Sequence changes in a minibinder against a DUF4116 protein

The target was a DUF4116 domain-containing protein from Mycoplasmopsis cynos, or possibly one domain of it.

Target sequence: MLKIIKNLCLRRVKRNGSALQYVSEELRKDKAFMLEAVKRNGSALQYVSEELRGDRKFVLEAVKQNGEALWDASEELRKEFGKNRDIMLEASEAEW

Starting binder sequence: MSPRARRNRRMAIILVKMMLKYVREIKRMIRRGEPGVEGLIYTVNDLASEMVDYPGYEEPAGRLFKIMDKAEEDDDRFADELERALEDLLRRLQ

Computed backbone of the complex, before any changes:
Amino acid sequence: MLKIIKNLCLRRVKRNGSALQYVSEELRKDKAFMLEAVKRNGSALQYVSEELRGDRKFVLEAVKQNGEALWDASEELRKEFGKNRDIMLEASEAEW
Amino acid sequence: MSPRARRNRRMAIILVKMMLKYVREIKRMIRRGEPGVEGLIYTVNDLASEMVDYPGYEEPAGRLFKIMDKAEEDDDRFADELERALEDLLRRLQ
């Protein structure tokens, strides 16, 4: 039951990242689910909470999973990630 | 109304009518205990998701998503609520 709801949400997000704004508060707190959503569609990062968009560990992992997520990271983190060689290498490989 | 807005309304009406057809089938299948309801739920979800592509229909689509996300709490009632919401939306579009 809960698994089907997560799958429904992920299909919506893959089509359009803005669909992430309609998920339940419970799922919005689920970092693993939110990371999977961004993996499916990098533009979904712009619709996660401001707290998560500023969370270095969350954003680092999201960019490793989908390099296009970098476009939607906070400005502070975009500057840091531009200087971080490991993140840039992972983003480059994900473009494949 | 602009030509693009008129086209978008026509597309939304088609999507809503398709969703209503599937929701009514979901209700029938649940009542009879038939297998395969999940596949139809996925189909309705994808049709509602397509509405997000049309400017002005994002919020109505979001309301439908919230109803579908209740399915795990009340296995039977979400389809009734979804049907009523789709019928209301269709009335406003026509």

Nothing was tested in the laboratory; all structures and effects on binding were model predictions.

Round 1 changed the binder from Y to F at position 42 and from N to Y at position 45, both in helix 2. Y42 had lain against target I4, N7, L8 and R11, hydrogen bonding to N7, while N45 had hydrogen bonded to target R12 and the L8 backbone. The variant ranked far lower than the parent sequence, meaning the best design so far, which was replaced only when a variant outranked it. No reliable binding geometry emerged. Lost hydrogen bonds or crowding by the new tyrosine could have been responsible.

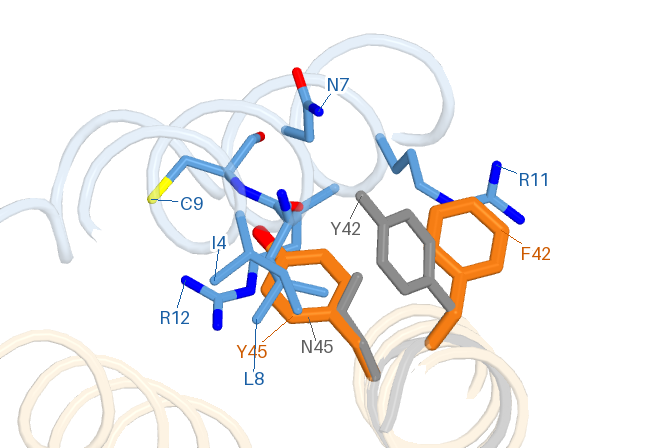
Y to F at position 42 and N to Y at position 45, with old side chains gray, new ones orange, and target I4, N7, L8, R11 and R12 blue. Throughout, dashed lines are the polar contacts of just the one model drawn; the text follows the consensus of the predictions, so the two can differ.

Round 2 changed F to E at position 65 in helix 3, where the ring had rested against target R12 and Y22. This was predicted to be very harmful, and the binder could not be placed with confidence. Although glutamate can pair with arginine, it apparently could not replace a broad nonpolar surface.

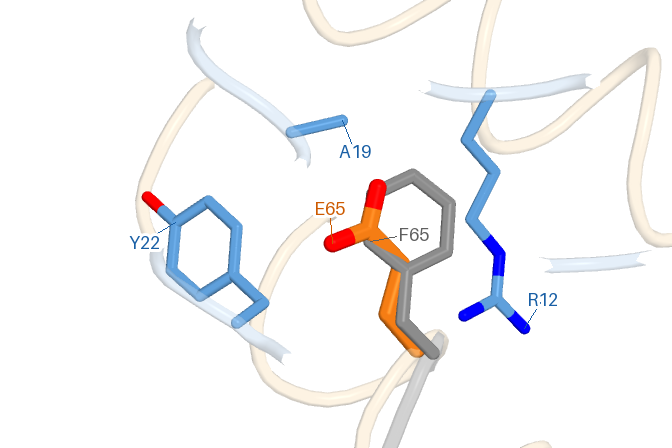
F to E at position 65, with target R12, A19 and Y22.

Round 3 combined E to Q at position 58 with E to R at position 72. E58, in helix 3, had made a backbone hydrogen bond to target Y22; E72, in the following loop, had contacted target M1, L2 and I5 and hydrogen bonded to the L2 backbone. The ranking was essentially unchanged, and neither change was kept. Q58 only grazed Y22, R72 lay against M1, and binder E73 gained contact with target I4, perhaps offsetting the losses.

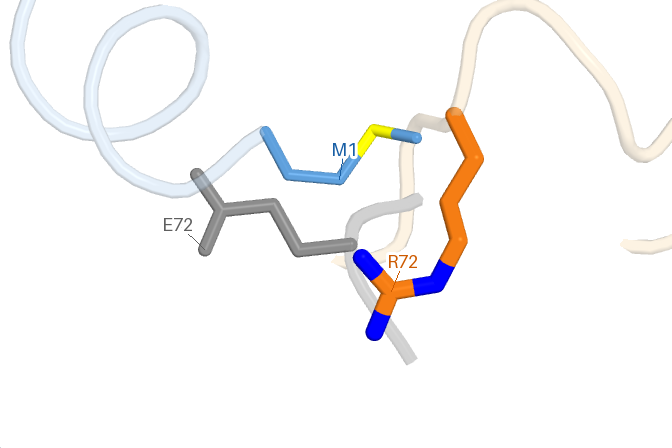
E to R at position 72, with target M1.

In round 4, I to F at position 41 accompanied D to N at position 46. I41 had touched target L8, and D46 had formed a salt bridge with target R11. The pair ranked far lower and gave no dependable complex. The ring may have been too large beside L8, or the lost charge may have mattered.

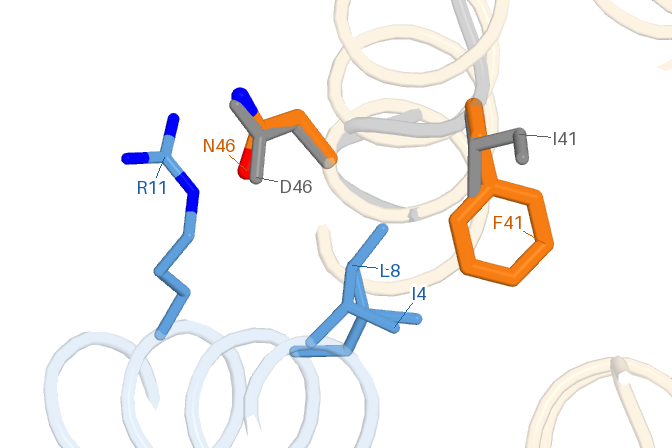
I to F at position 41 and D to N at position 46, with target I4, L8 and R11.

Round 5 changed N to E at position 45, the hydrogen bond partner of target L8 and R12, and D to Y at position 53, the salt bridge partner of target R15. Together these were predicted to be very harmful, leaving the binder's placement uncertain. Glutamate cannot donate a hydrogen bond as asparagine does, and tyrosine lacks aspartate's charge, so either could have contributed.

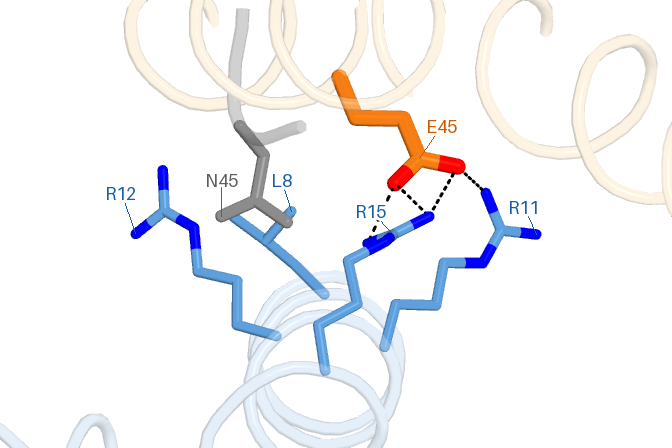
N to E at position 45, with target L8, R11, R12 and R15.

Round 6 paired V to A at position 52 with F to I at position 65. V52 had brushed target N16 and S18, and F65 had contacted target R12 and Y22. The result ranked far below the parent sequence, with no trustworthy contacts to inspect. Branched isoleucine may have substituted poorly for a flat ring, although the shortening at position 52 could also have counted.

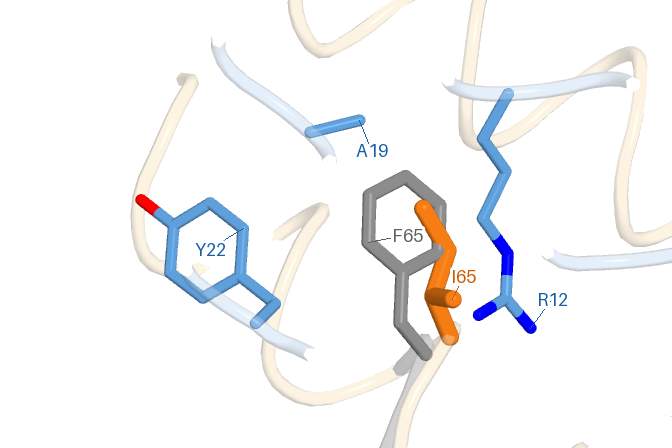
F to I at position 65, with target R12, A19 and Y22.

Round 7 introduced N to F at position 45 and D to Y at position 46, replacing the polar partners of target L8, R12 and R11. The changes were predicted to be very harmful, and no convincing complex formed. Adjacent aromatic rings probably suited this arginine-rich surface less well than a small amide and an acid.

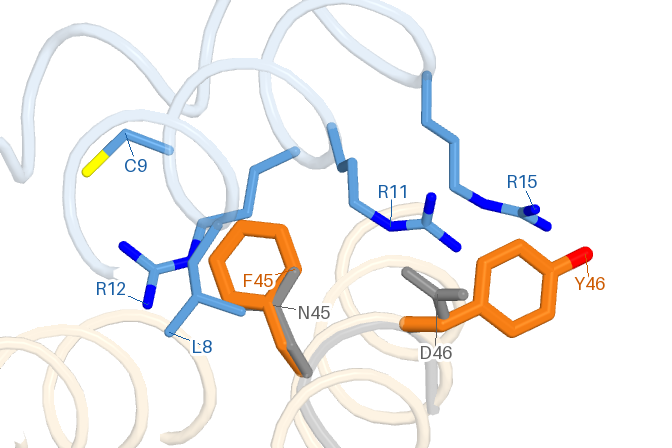
N to F at position 45 and D to Y at position 46, with target L8, R11, R12 and R15.

Round 8 made a single change, F to L at position 65, beside target R12 and Y22. It ranked far lower, and the binding geometry was unresolved. Because leucine is also nonpolar, hydrophobicity alone seemed insufficient. An aromatic face, which can stack against both arginine and tyrosine, was the likelier requirement.

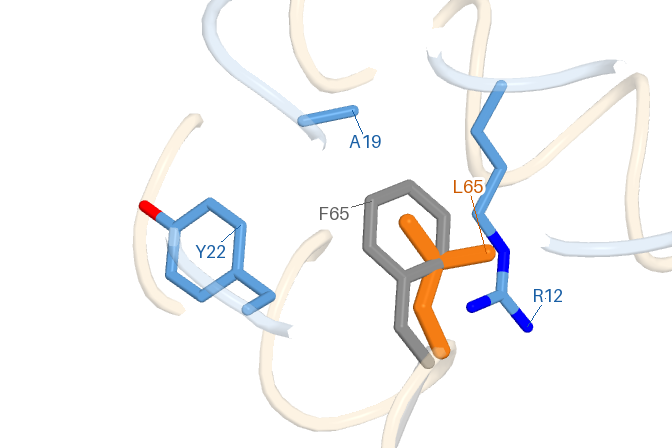
F to L at position 65, with target R12, A19 and Y22.

Round 9 changed E to D at position 50, which had leaned on target R15, and E to F at position 72, which had met target M1, L2 and I5. The variant ranked lower and lacked a reliable placement. The shorter acid may have reached R15 less easily, or the ring may have fitted poorly at the target's N terminus.

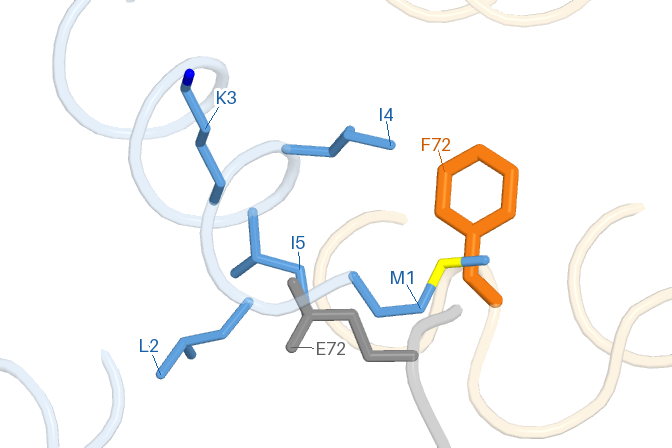
E to F at position 72, with target M1 through I5.

In round 10, D to W at position 46 replaced the acid paired with target R11, and E to L at position 72 altered the contact with target M1, L2 and I5. The combination was predicted to be very harmful, and its interface could not be established. Removing the charge of D46 had again coincided with a large drop, suggesting that the salt bridge mattered, though each case involved another change.

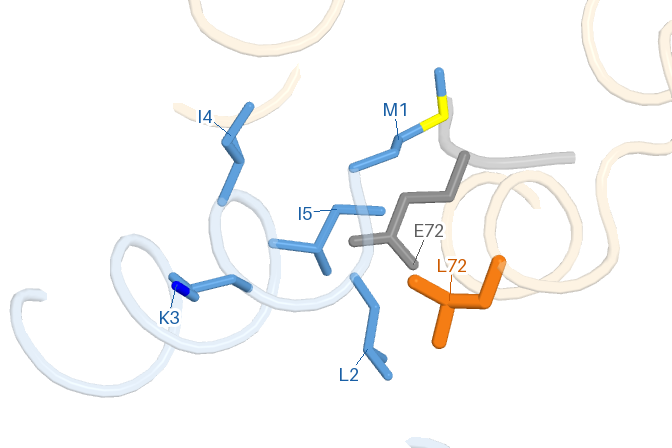
E to L at position 72, with target M1 through I5.

Round 11 combined E to Q at position 58, which had a backbone hydrogen bond to target Y22, with A to M at position 71, a loop residue that had skimmed target I5. This variant ranked higher and became the parent sequence. Q58 retained the hydrogen bond, and M71 settled against target M1. The longer nonpolar side chain plausibly covered the target's hydrophobic N-terminal patch better, but its contribution was not separated from that of Q58.

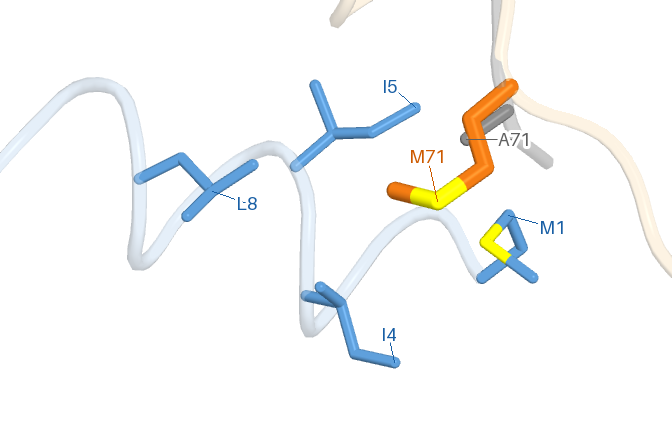
A to M at position 71, with target M1, I4, I5 and L8.

Round 12 changed F to N at position 65, against target R12 and Y22, and E to L at position 73, which had scarcely reached target M1. It ranked far lower than the new parent sequence and yielded no credible arrangement. This fitted a need for the ring at position 65, although the loop change might have added to the loss.

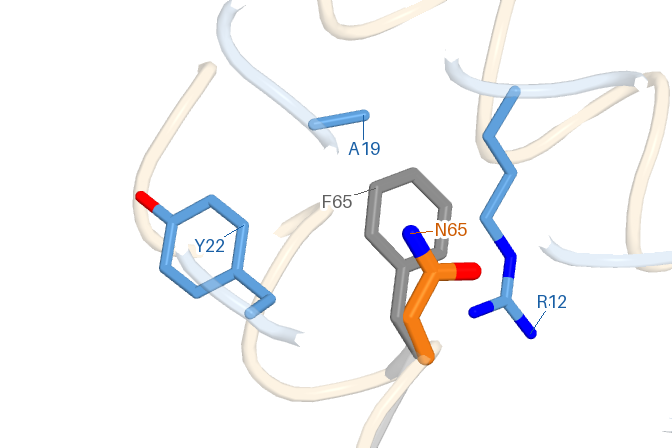
F to N at position 65, with target R12, A19 and Y22.

Round 13 tested E to R at position 72 alone. In this parent sequence, E72 had only a marginal contact with target M1. The change was predicted to be harmless but brought no gain and was not kept. R72 was equally peripheral, which probably explained why reversing the charge mattered so little.

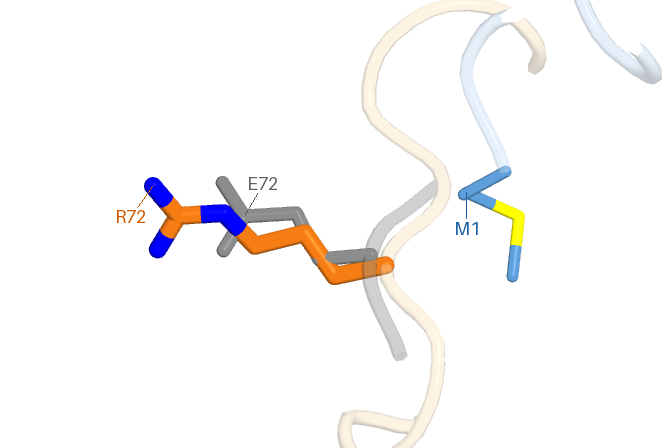
E to R at position 72, with target M1.

Round 14 changed K to Y at position 66 in helix 3, where the lysine had lain along target Y22. The variant ranked lower. Y66 made no persistent contact with the target, suggesting that flexible lysine could reach Y22 from an angle unavailable to a rigid ring.

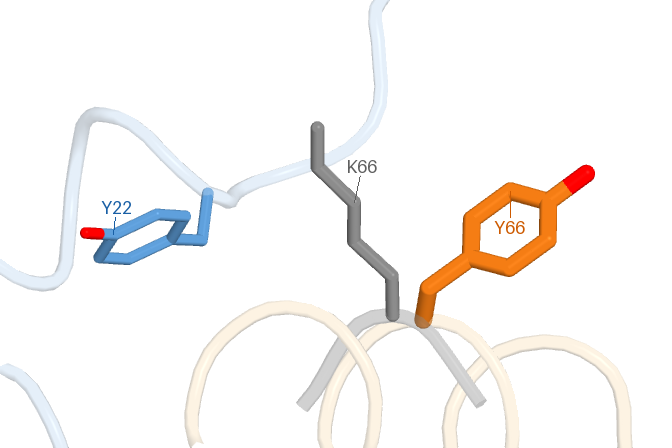
K to Y at position 66, with target Y22.

Round 15 joined Y to N at position 42 with E to W at position 72. Y42 had hydrogen bonded to target N7 and covered L8 and R11, whereas E72 had just grazed target M1. The pair was predicted to be very harmful, with no well-defined complex. Loss of the tyrosine's broad contact was a plausible cause, but interference from tryptophan could not be excluded.

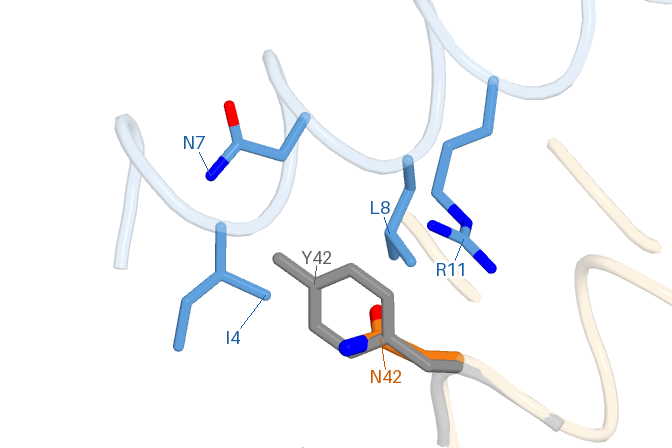
Y to N at position 42, with target I4, N7, L8 and R11.

Round 16 changed S to T at position 49 in helix 2, where serine had lightly touched target R12 and R15. The change was predicted to be helpful and was carried forward. T49 sat firmly against both arginines. Its extra methyl group probably filled a small gap while the hydroxyl preserved the site's polar character.

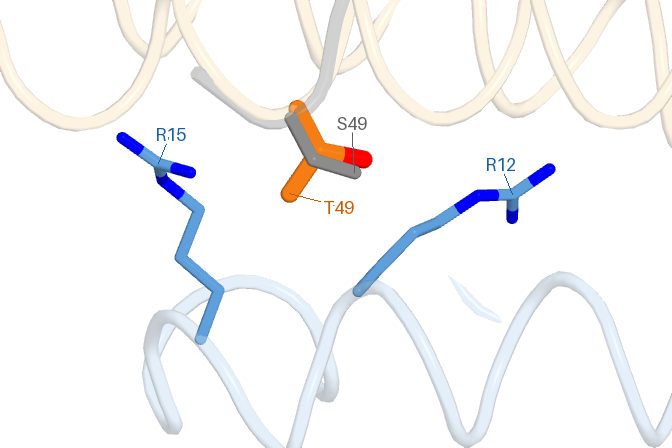
S to T at position 49, with target R12 and R15.

In round 17, M to F at position 68 replaced a helix 3 residue in faint contact with target R12. The design ranked lower. F68 only brushed target I5, L8 and R12; binder E73 gained contact with target M1, while binder K66 lost its contact with target Y22. The stiffer side chain may have shifted the helix without adding close packing of its own.

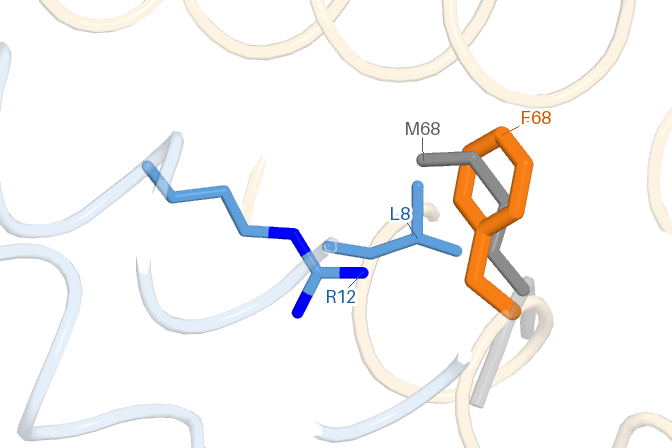
M to F at position 68, with target L8 and R12.

Round 18 changed V to L at position 52, which by then rested on target N16, and F to W at position 78 in helix 4, which had no lasting target contact. The variant ranked higher, and both changes were retained. L52 reached target A19 as well as N16, so added nonpolar contact may have helped. W78 still made no stable contact with the target, but an effect through the binder's own fold remained possible.

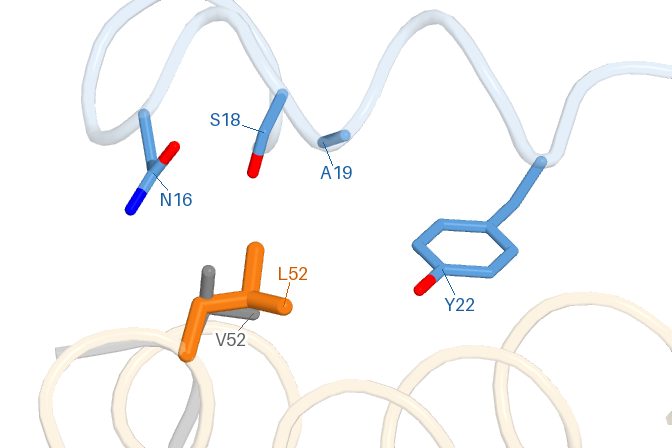
V to L at position 52, with target N16, S18, A19 and Y22.

The round 18 variant was the best design overall. It ranked far higher than the starting binder and had a confidently predicted interface. It carried S to T at position 49, V to L at position 52, E to Q at position 58, A to M at position 71 and F to W at position 78.

Final binder sequence: MSPRARRNRRMAIILVKMMLKYVREIKRMIRRGEPGVEGLIYTVNDLATEMLDYPGYQEPAGRLFKIMDKMEEDDDRWADELERALEDLLRRLQ

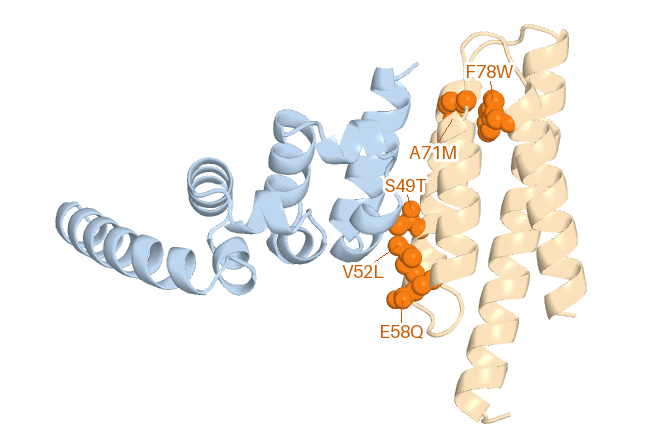
The final complex, with the target pale blue, the binder pale orange and side chains that differ from the start as orange spheres.

Overall, the predictions favored a binder whose helices 2 and 3 met the target's arginines with both charge and close packing. Binder D46, D69 and D53 formed salt bridges with target R11, R12 and R15, respectively, while binder E50 lay against R15 and the compact T49 against R12 and R15. The clearest preference was for aromatic F65 beside target R12 and Y22, with a flexible lysine at position 66 also reaching Y22. Around target N7 and L8, the favored design kept aliphatic I41, the ring and hydroxyl of Y42, and the small amide of N45. Longer nonpolar side chains appeared to suit the edges, with binder L52 near target A19 and binder M71 on target M1 and I5, though each arrived with another change.

The predictions argued against nonaromatic replacements at binder position 65, tyrosine at 66 and phenylalanine at 68. On the weaker evidence of paired changes, they also disfavored bulky rings at positions 41, 45 and 46, loss of the hydrogen bonding groups at 42 and 45, and removal of the acids at 46 and 53.